Fitting a minibinder to a CENP-V/GFA domain-containing protein

How can a small helical protein cover a patch of aromatic rings and prolines while satisfying the backbone groups and polar side chains around it? That was the problem posed by this site on a CENP-V/GFA domain-containing protein from flowering plants (Mesangiospermae).

Target sequence: MYCLHICLLIAATRFIPEKPPFPTSAFMMESDMVMHYGGCHCRRVRWRVQAPSSVVALNCNCSICSMRSSIQFGVPSEKFELLGDSKEFLTTYTFGTHTAKHTFCKFCGITSFYVPRSNPDGFSITVSCVDPGTLTHVEIKHFDGQNWERSYNQTFASCSQGAGS

Starting binder, 86 residues: GEEEENKPLSKKELEKLGSKLIKRKIKKYPQLKEISKEELVELAIDFGVFFVMVGSSNGFMTKKDFLENEEYFVWVILKYLDEKSQ

The two are predicted to dock like this:
């Protein structure tokens, strides 16, 4: 008799491996990491994130980011923690491919963080939702989501003049 | 050489590296056949942007950064395809 366990393994064609560690070449993990606290306006959603005191944040003009007027920086999931009963006050909006998860407080409506499609086990943190006192500098990079190829070259690849040495 | 590996990746270079990565991993993860060329490039750009936003480079992603983090990017692609299919 064949083992049922073996038959189930053969049928599982959508195997997804365990999440690898987030890239450890990140300088954030080795230097100047501080704990930032933040959340929504009514404070029902509270979180903390480990990140440098100086961050690079993105101002994207895609429709949902533009409508929220939000500027965000990224953290891997292992650097993010929801506090208290925050999960009870979160709701999630998705659209299109339903891969980005736009979370917000169901009471005050503030998106203090969301899950981007490009890093589904990471978080985009809304800069203005971080409590004052721990972010000392925010470098804002503008990204044209409607013309992403030009925006990528202007925002990130154009740094080649000052980087690479 | 070494200077080439320390330069910012262009869109075409990301597409090339991503396509090669798919070819190397498709036997292990057959669902990788489901990603379109356009989706792969967009996801690779988004990954590069997020990599910079976490402060992990000099403000750009290099070839070395991509090659060192291929397993993480494969996981990102697989999760994207899984979420898309729901």
């Amino acid at each position: 008799m064949y083992c049922l366990h073996i038959c189930l393994l053969i049928a599982a064609t959508r195997f997804i491996p365990e999440k690898p560690p987030f890239p450890t070449s990140a300088f954030m993990m080795e230097s100047d990491m501080v704990m930032h606290y933040g959340g929504c306006h009514c404070r029902r959603v509270r979180w903390r994130v480990q990140a440098p005191s100086s961050v690079v944040a993105l101002n994207c003009n895609c429709s949902i980011c533009s409508m929220r007027s939000s500027i965000q920086f990224g953290v891997p999931s292992e650097k993010f923690e929801l506090l208290g009963d925050s999960k009870e006050f979160l709701t999630t909006y998705t659209f299109g491919t339903h891969t980005a998860k736009h979370t917000f407080c169901k009471f005050c409506g503030i998106t203090s963080f969301y899950v981007p499609r490009s890093n589904p086990d990471g978080f985009s943190i809304t800069v203005s939702c971080v409590d004052p006192g721990t972010l000392t500098h925010v470098e804002i990079k503008h990204f044209d989501g409607q013309n992403w190829e030009r925006s990528y070259n202007q925002t990130f690849a154009s740094c080649s003049q000052g980087a690479g040495s | 050489g070494e200077e080439e590996e320390n330069k910012p990746l262009s869109k075409k270079e990301l597409e090339k590296l991503g396509s090669k990565l798919i070819k190397r991993k498709i036997k292990k993860y057959p669902q990788l056949k489901e990603i379109s060329k356009e989706e792969l490039v967009e996801l690779a750009i988004d990954f590069g942007v997020f990599f910079v936003m976490v402060g992990s480079s000099n403000g750009f992603m290099t070839k070395k950064d991509f090659l060192e983090n291929e397993e993480y990017f494969v996981w990102v692609i697989l999760k994207y395809l899984d979420e898309k299919s729901q």

All structures and effects on binding were computed, with each outcome reflecting how a predicted interface was judged rather than a measurement. Each trial made substitutions in the baseline, the best binder so far.

1. Leucine went in place of Phe50, asparagine in place of Gly55 and arginine in place of Phe60. On the target, Phe50 had touched Phe22, Gly74, Pro116 and Asn119, Gly55 had grazed Phe27 and Met28, and Phe60 had met Cys159. The variant was predicted to bind far better and became the baseline. In a shifted pose, Leu50 lay against target Phe22, Gly74 and Val75, while Asn55 hydrogen-bonded to the backbone of target Pro23 and Ser25. Securing that loop may have helped, though no substitution was isolated.

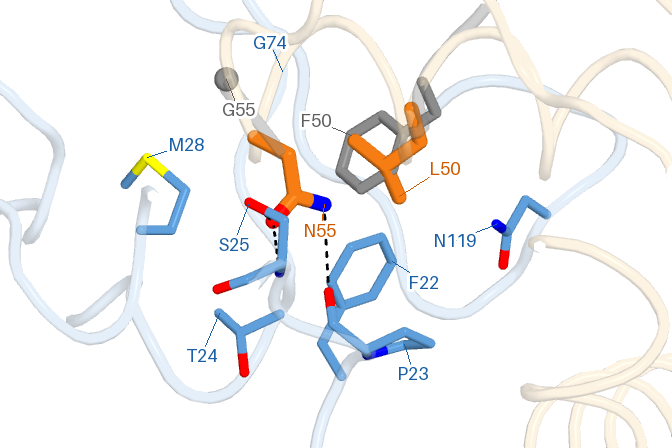
Leu50 and Asn55 substitutions near target Phe22, Ser25 and Gly74, with old side chains gray, new ones orange and target residues blue. Throughout, dashed lines are the polar contacts of just the one model drawn; the text follows the consensus of the predictions, so the two can differ.

2. Threonine in place of Lys11 came with glutamate in place of Lys20 and isoleucine in place of Val76. Lys11 had touched target Glu149, Lys20 had no steady partner, and Val76 had brushed target Asn119 and Pro120. Predicted binding was far weaker. Thr11 hydrogen-bonded to target Glu149 and Asn153, but the binder moved and Leu50 left target Gly74 and Val75, perhaps outweighing those bonds.

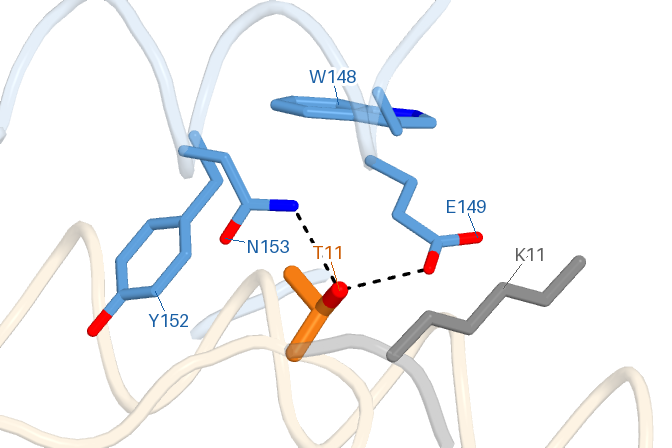
Threonine in place of Lys11, near target Glu149 and Asn153.

3. This trial put leucine in place of Gln31, threonine in place of Glu42 and arginine in place of Gly59. Gln31 had hydrogen-bonded to the backbone of target Phe15; the others had only skimmed the target. The set was predicted to impair binding greatly. Leu31 touched target Arg14, but its hydrocarbon side chain could not supply that hydrogen bond, a plausible cost.

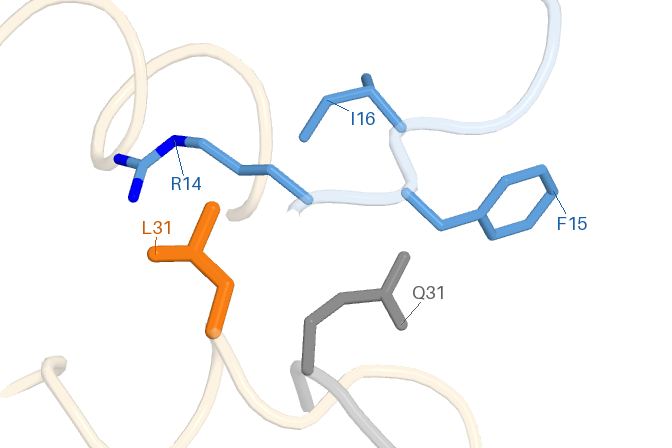
Leucine in place of Gln31, near target Arg14 and Phe15.

4. Alanine went in place of Asn55, the partner of target Pro23 and Ser25, and aspartate in place of Ser56, which had grazed target Ser54 and Val56. The design was predicted to bind much more weakly. Ala55 held no steady contact and the pose changed, suggesting that asparagine's amide had anchored the loop, although Asp56 could also have contributed.

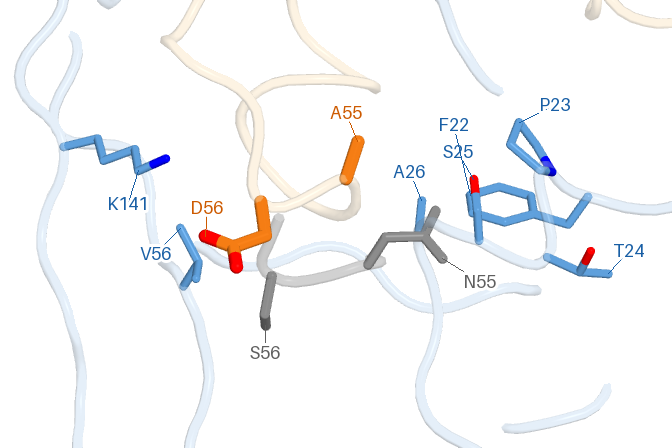
Ala55 and Asp56 substitutions near target Pro23, Ser25 and Lys141.

5. Threonine in place of Lys11 and isoleucine in place of Val76 returned as a pair, altering contacts with target Glu149 and, marginally, Asn119 and Pro120. They were predicted to impair binding. Thr11 formed its hydrogen bonds again, Ile76 scarcely reached target Ser118, and Leu50 lost target Val75, possibly reflecting a poorer fit.

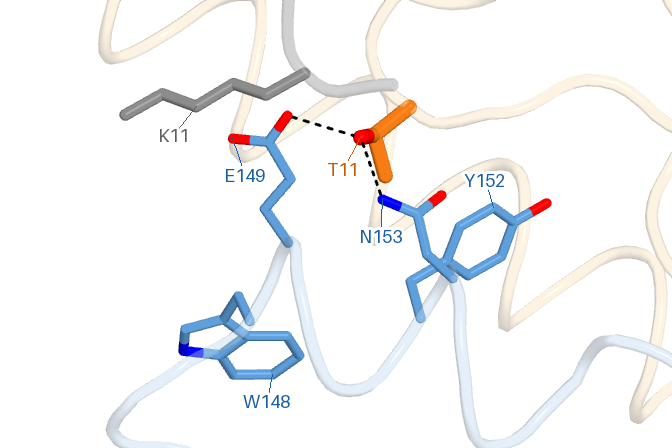
Threonine in place of Lys11, beside target Glu149, Tyr152 and Asn153.

6. Alanine stood in place of Pro8, arginine in place of Glu34 and tyrosine in place of Leu43. Pro8 had lacked a steady partner, Glu34 had formed a salt bridge with target Arg14, and Leu43 had touched target Ser118. Predicted binding fell sharply. Charge reversal removed the bridge, Tyr43 met target Arg117, and the displaced Leu50 lost all three former partners. Either repulsion or bulk could have been responsible.

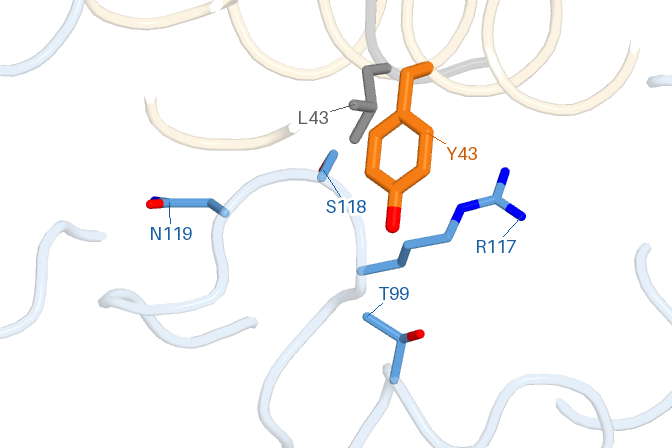
Tyrosine in place of Leu43, near target Arg117 and Ser118.

7. Isoleucine in place of Pro8 and lysine in place of Val41 accompanied tyrosine in place of Trp75. Only Trp75 had made steady contacts, with target Pro17, Lys19, Pro20 and Asp121. This variant was predicted to bind far worse. It could not be placed reliably, leaving no contacts to interpret.

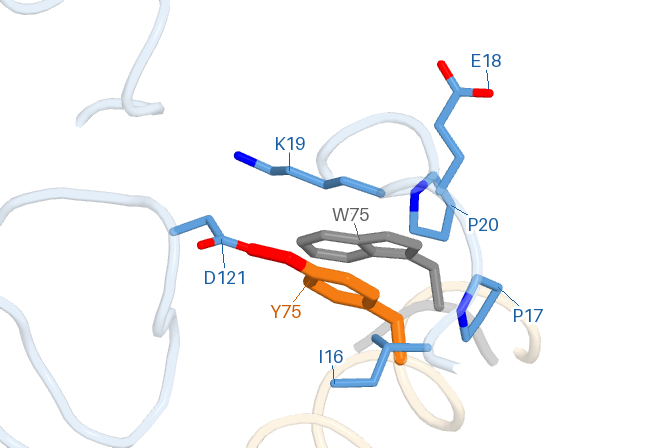
Tyrosine in place of Trp75, near target Pro17 and Pro20.

8. Histidine went in place of Tyr29, asparagine in place of Arg60 and tyrosine in place of Trp75. Tyr29 had covered target Phe15 and Pro17, Arg60 had grazed target Phe156, and Trp75 had lain along the target's proline-rich loop. Binding was predicted to be far weaker, again without a trustworthy pose. The shared loss of tryptophan was a possible cause.

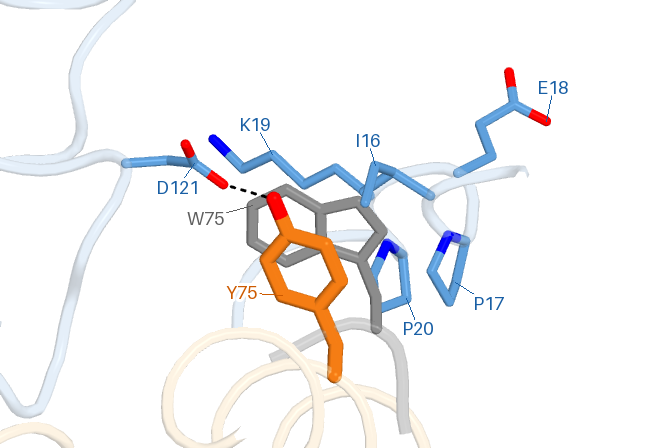
Tyrosine in place of Trp75, beside target Lys19 and Asp121.

9. Isoleucine was put in place of both Val41, which had no steady contact, and Val76, which had brushed target Asn119 and Pro120. The pair was predicted to impair binding severely. Ile76 rested on target Pro120, while the binder shifted and Leu50 lost target Gly74 and Val75. Even small additions of bulk apparently could unseat it.

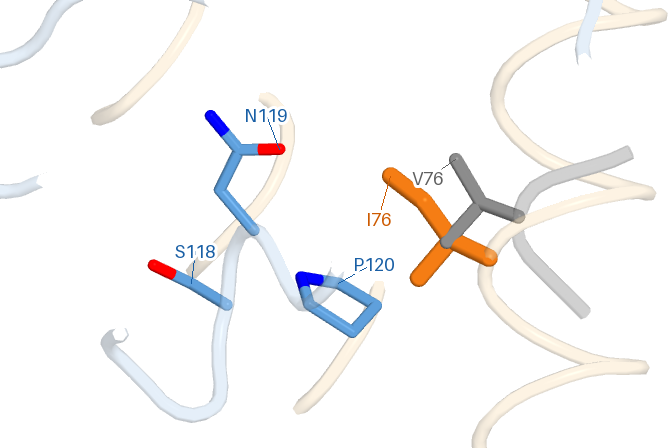
Isoleucine in place of Val76, near target Asn119 and Pro120.

10. Threonine in place of Lys11 joined isoleucine in place of Val41 and threonine in place of Phe47. Lys11 had touched target Glu149, Val41 nothing steadily, and Phe47 target Pro23. Predicted to bind more tightly, this design became the baseline. Thr11 hydrogen-bonded to target Glu149 and Asn153, Thr47 bonded to target Asn119, and Ile41 grazed target Glu149. Small hydroxyl groups seemed to suit these polar partners. With Thr11 and Ile41 tolerated here, suspicion for trials 2, 5 and 9 fell on Ile76.

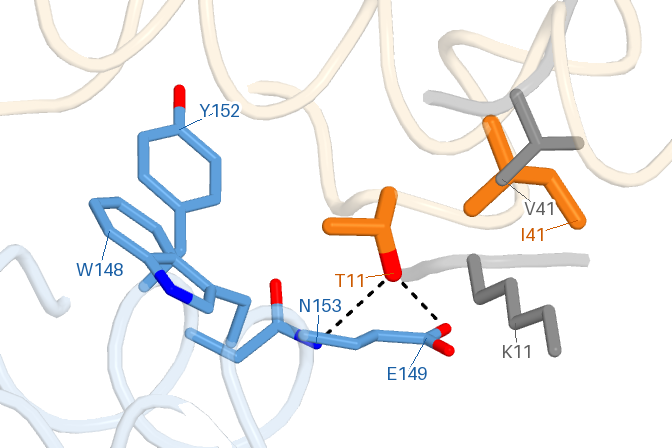
Thr11 and Ile41 substitutions near target Glu149, Tyr152 and Asn153.

11. Methionine went in place of Thr47, alanine in place of Leu50 and tyrosine in place of Trp75. On the target, these had respectively engaged Asn119, the Phe22 patch and the proline-rich loop. The variant was predicted to bind worse. Met47 found no steady partner, Ala50 lacked contact with target Gly74 and Val75, and Tyr75 exchanged target Pro17 and Asp121 for Ile16 and Glu18. Any of these losses might have mattered.

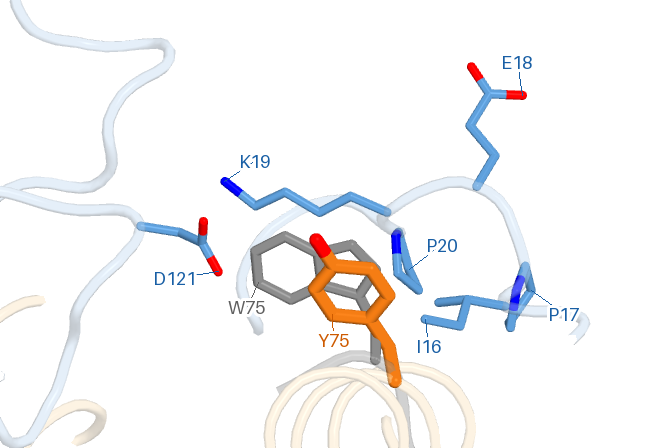
Tyrosine in place of Trp75, near target Ile16, Pro17 and Glu18.

12. Tyrosine in place of Glu34 came with aspartate in place of Leu81 and tryptophan in place of Glu83. Glu34 had paired with target Arg14, which Leu81 had grazed, and Glu83 had skimmed target Pro120. Much weaker binding was predicted. Tyr34 made no steady contact, Asp81 bridged to target Arg14, and Trp83 touched target Val115 and Pro120. The relocated salt bridge may have been a poor replacement.

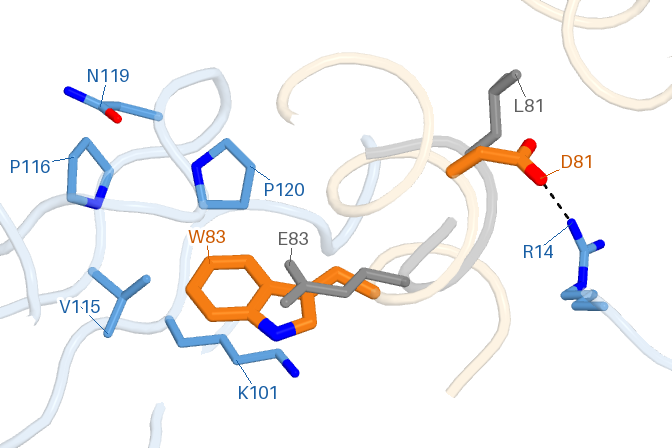
Trp83 and Asp81 substitutions near target Arg14, Val115 and Pro120.

13. Leucine went in place of Ala44, which had no steady target contact, and tryptophan in place of Ser85, which had brushed target Arg14. The pair was predicted to improve binding and was carried forward. Trp85 lay against that arginine, plausibly because an aromatic face suits a positive side chain. Leu44 still had no steady partner, but could have helped indirectly.

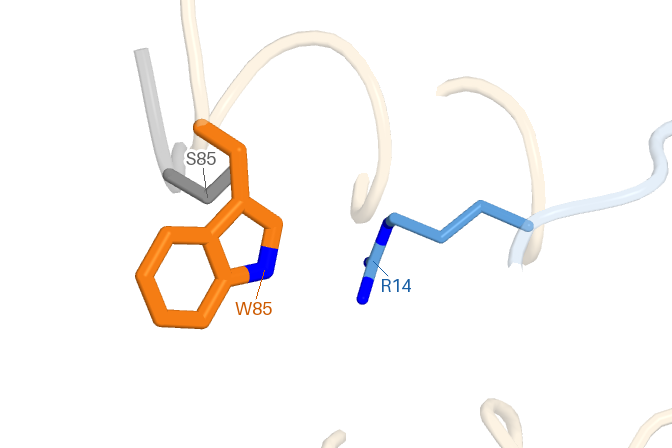
Tryptophan in place of Ser85, beside target Arg14.

14. Methionine in place of Ile45 accompanied tyrosine in place of Trp75. Ile45 had touched target Glu149 and Tyr152, and Trp75 its usual loop. The design was predicted to bind more weakly. Met45 added target Trp148, but Tyr75 again lacked target Pro17 and Asp121, suggesting that one ring could not span what tryptophan had covered.

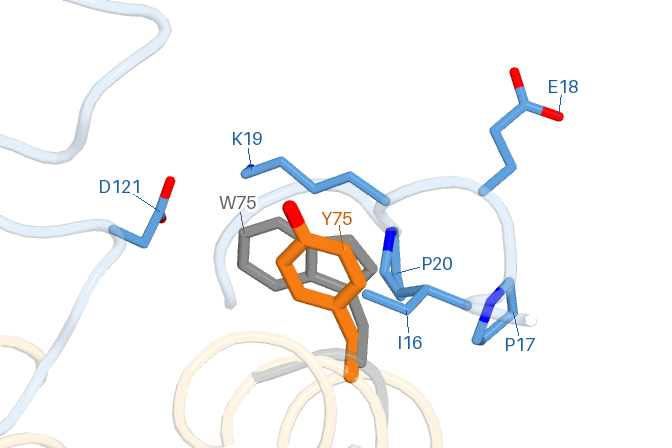
Tyrosine in place of Trp75, near target Pro17 and Asp121.

15. Tryptophan went in place of Gly48, leucine in place of Val54 and valine in place of Lys79. On the target, Gly48 had grazed Tyr152, Val54 had touched Phe22, Val75 and Pro76, and Lys79 had met Pro120. Predicted binding was far worse. Leu54 and Val79 kept those partners, while Trp48 pressed on target Tyr152 and Thr11 lost both that contact and its hydrogen bonds to target Asn153. Crowding by the large ring was a likely explanation.

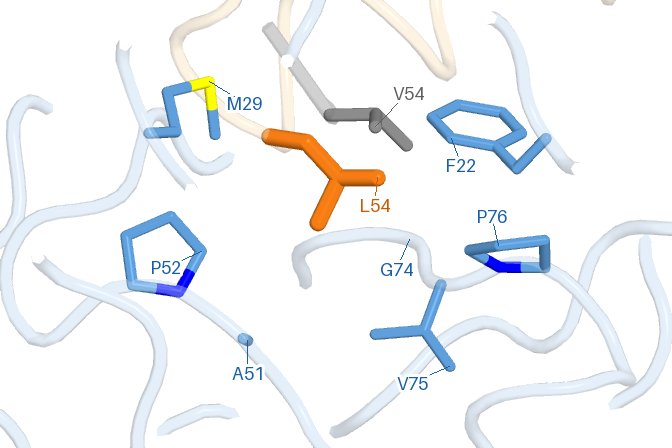
Leucine in place of Val54, near target Phe22, Val75 and Pro76.

The best design came from trial 13 and was predicted, with a confident interface, to bind far better than the start. It carried Thr11, Ile41, Leu44, Thr47, Leu50, Asn55, Arg60 and Trp85.

Final sequence: GEEEENKPLSTKELEKLGSKLIKRKIKKYPQLKEISKEELIELLIDTGVLFVMVNSSNGRMTKKDFLENEEYFVWVILKYLDEKWQ

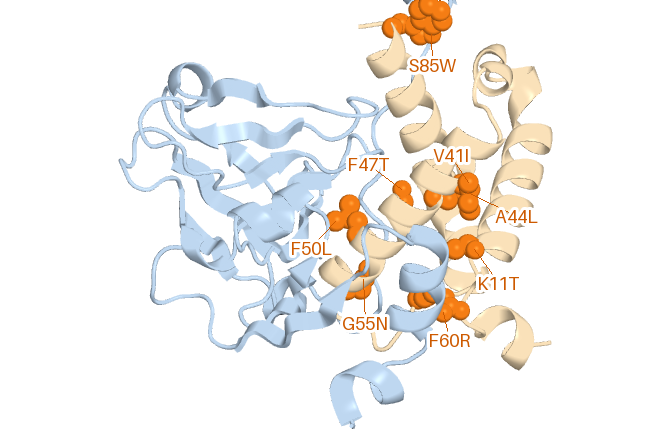
The final complex, with the target pale blue, the binder pale orange and substituted side chains as orange spheres.

The predictions favored a nonpolar center, with binder Leu50, Met53 and Val54 covering the patch around target Phe22, Gly74 and Val75. Around it they favored hydrogen-bonding side chains at binder positions 11, 31, 47 and 55, an acid at 34 and tryptophan at 85 facing target Arg14, and tryptophan at 75 along the proline-rich loop. They disfavored binders with tyrosine at 75, isoleucine at 76, large rings at 43 or 48, or missing polar anchors. Because substitutions always came in groups, each of these preferences remained an inference.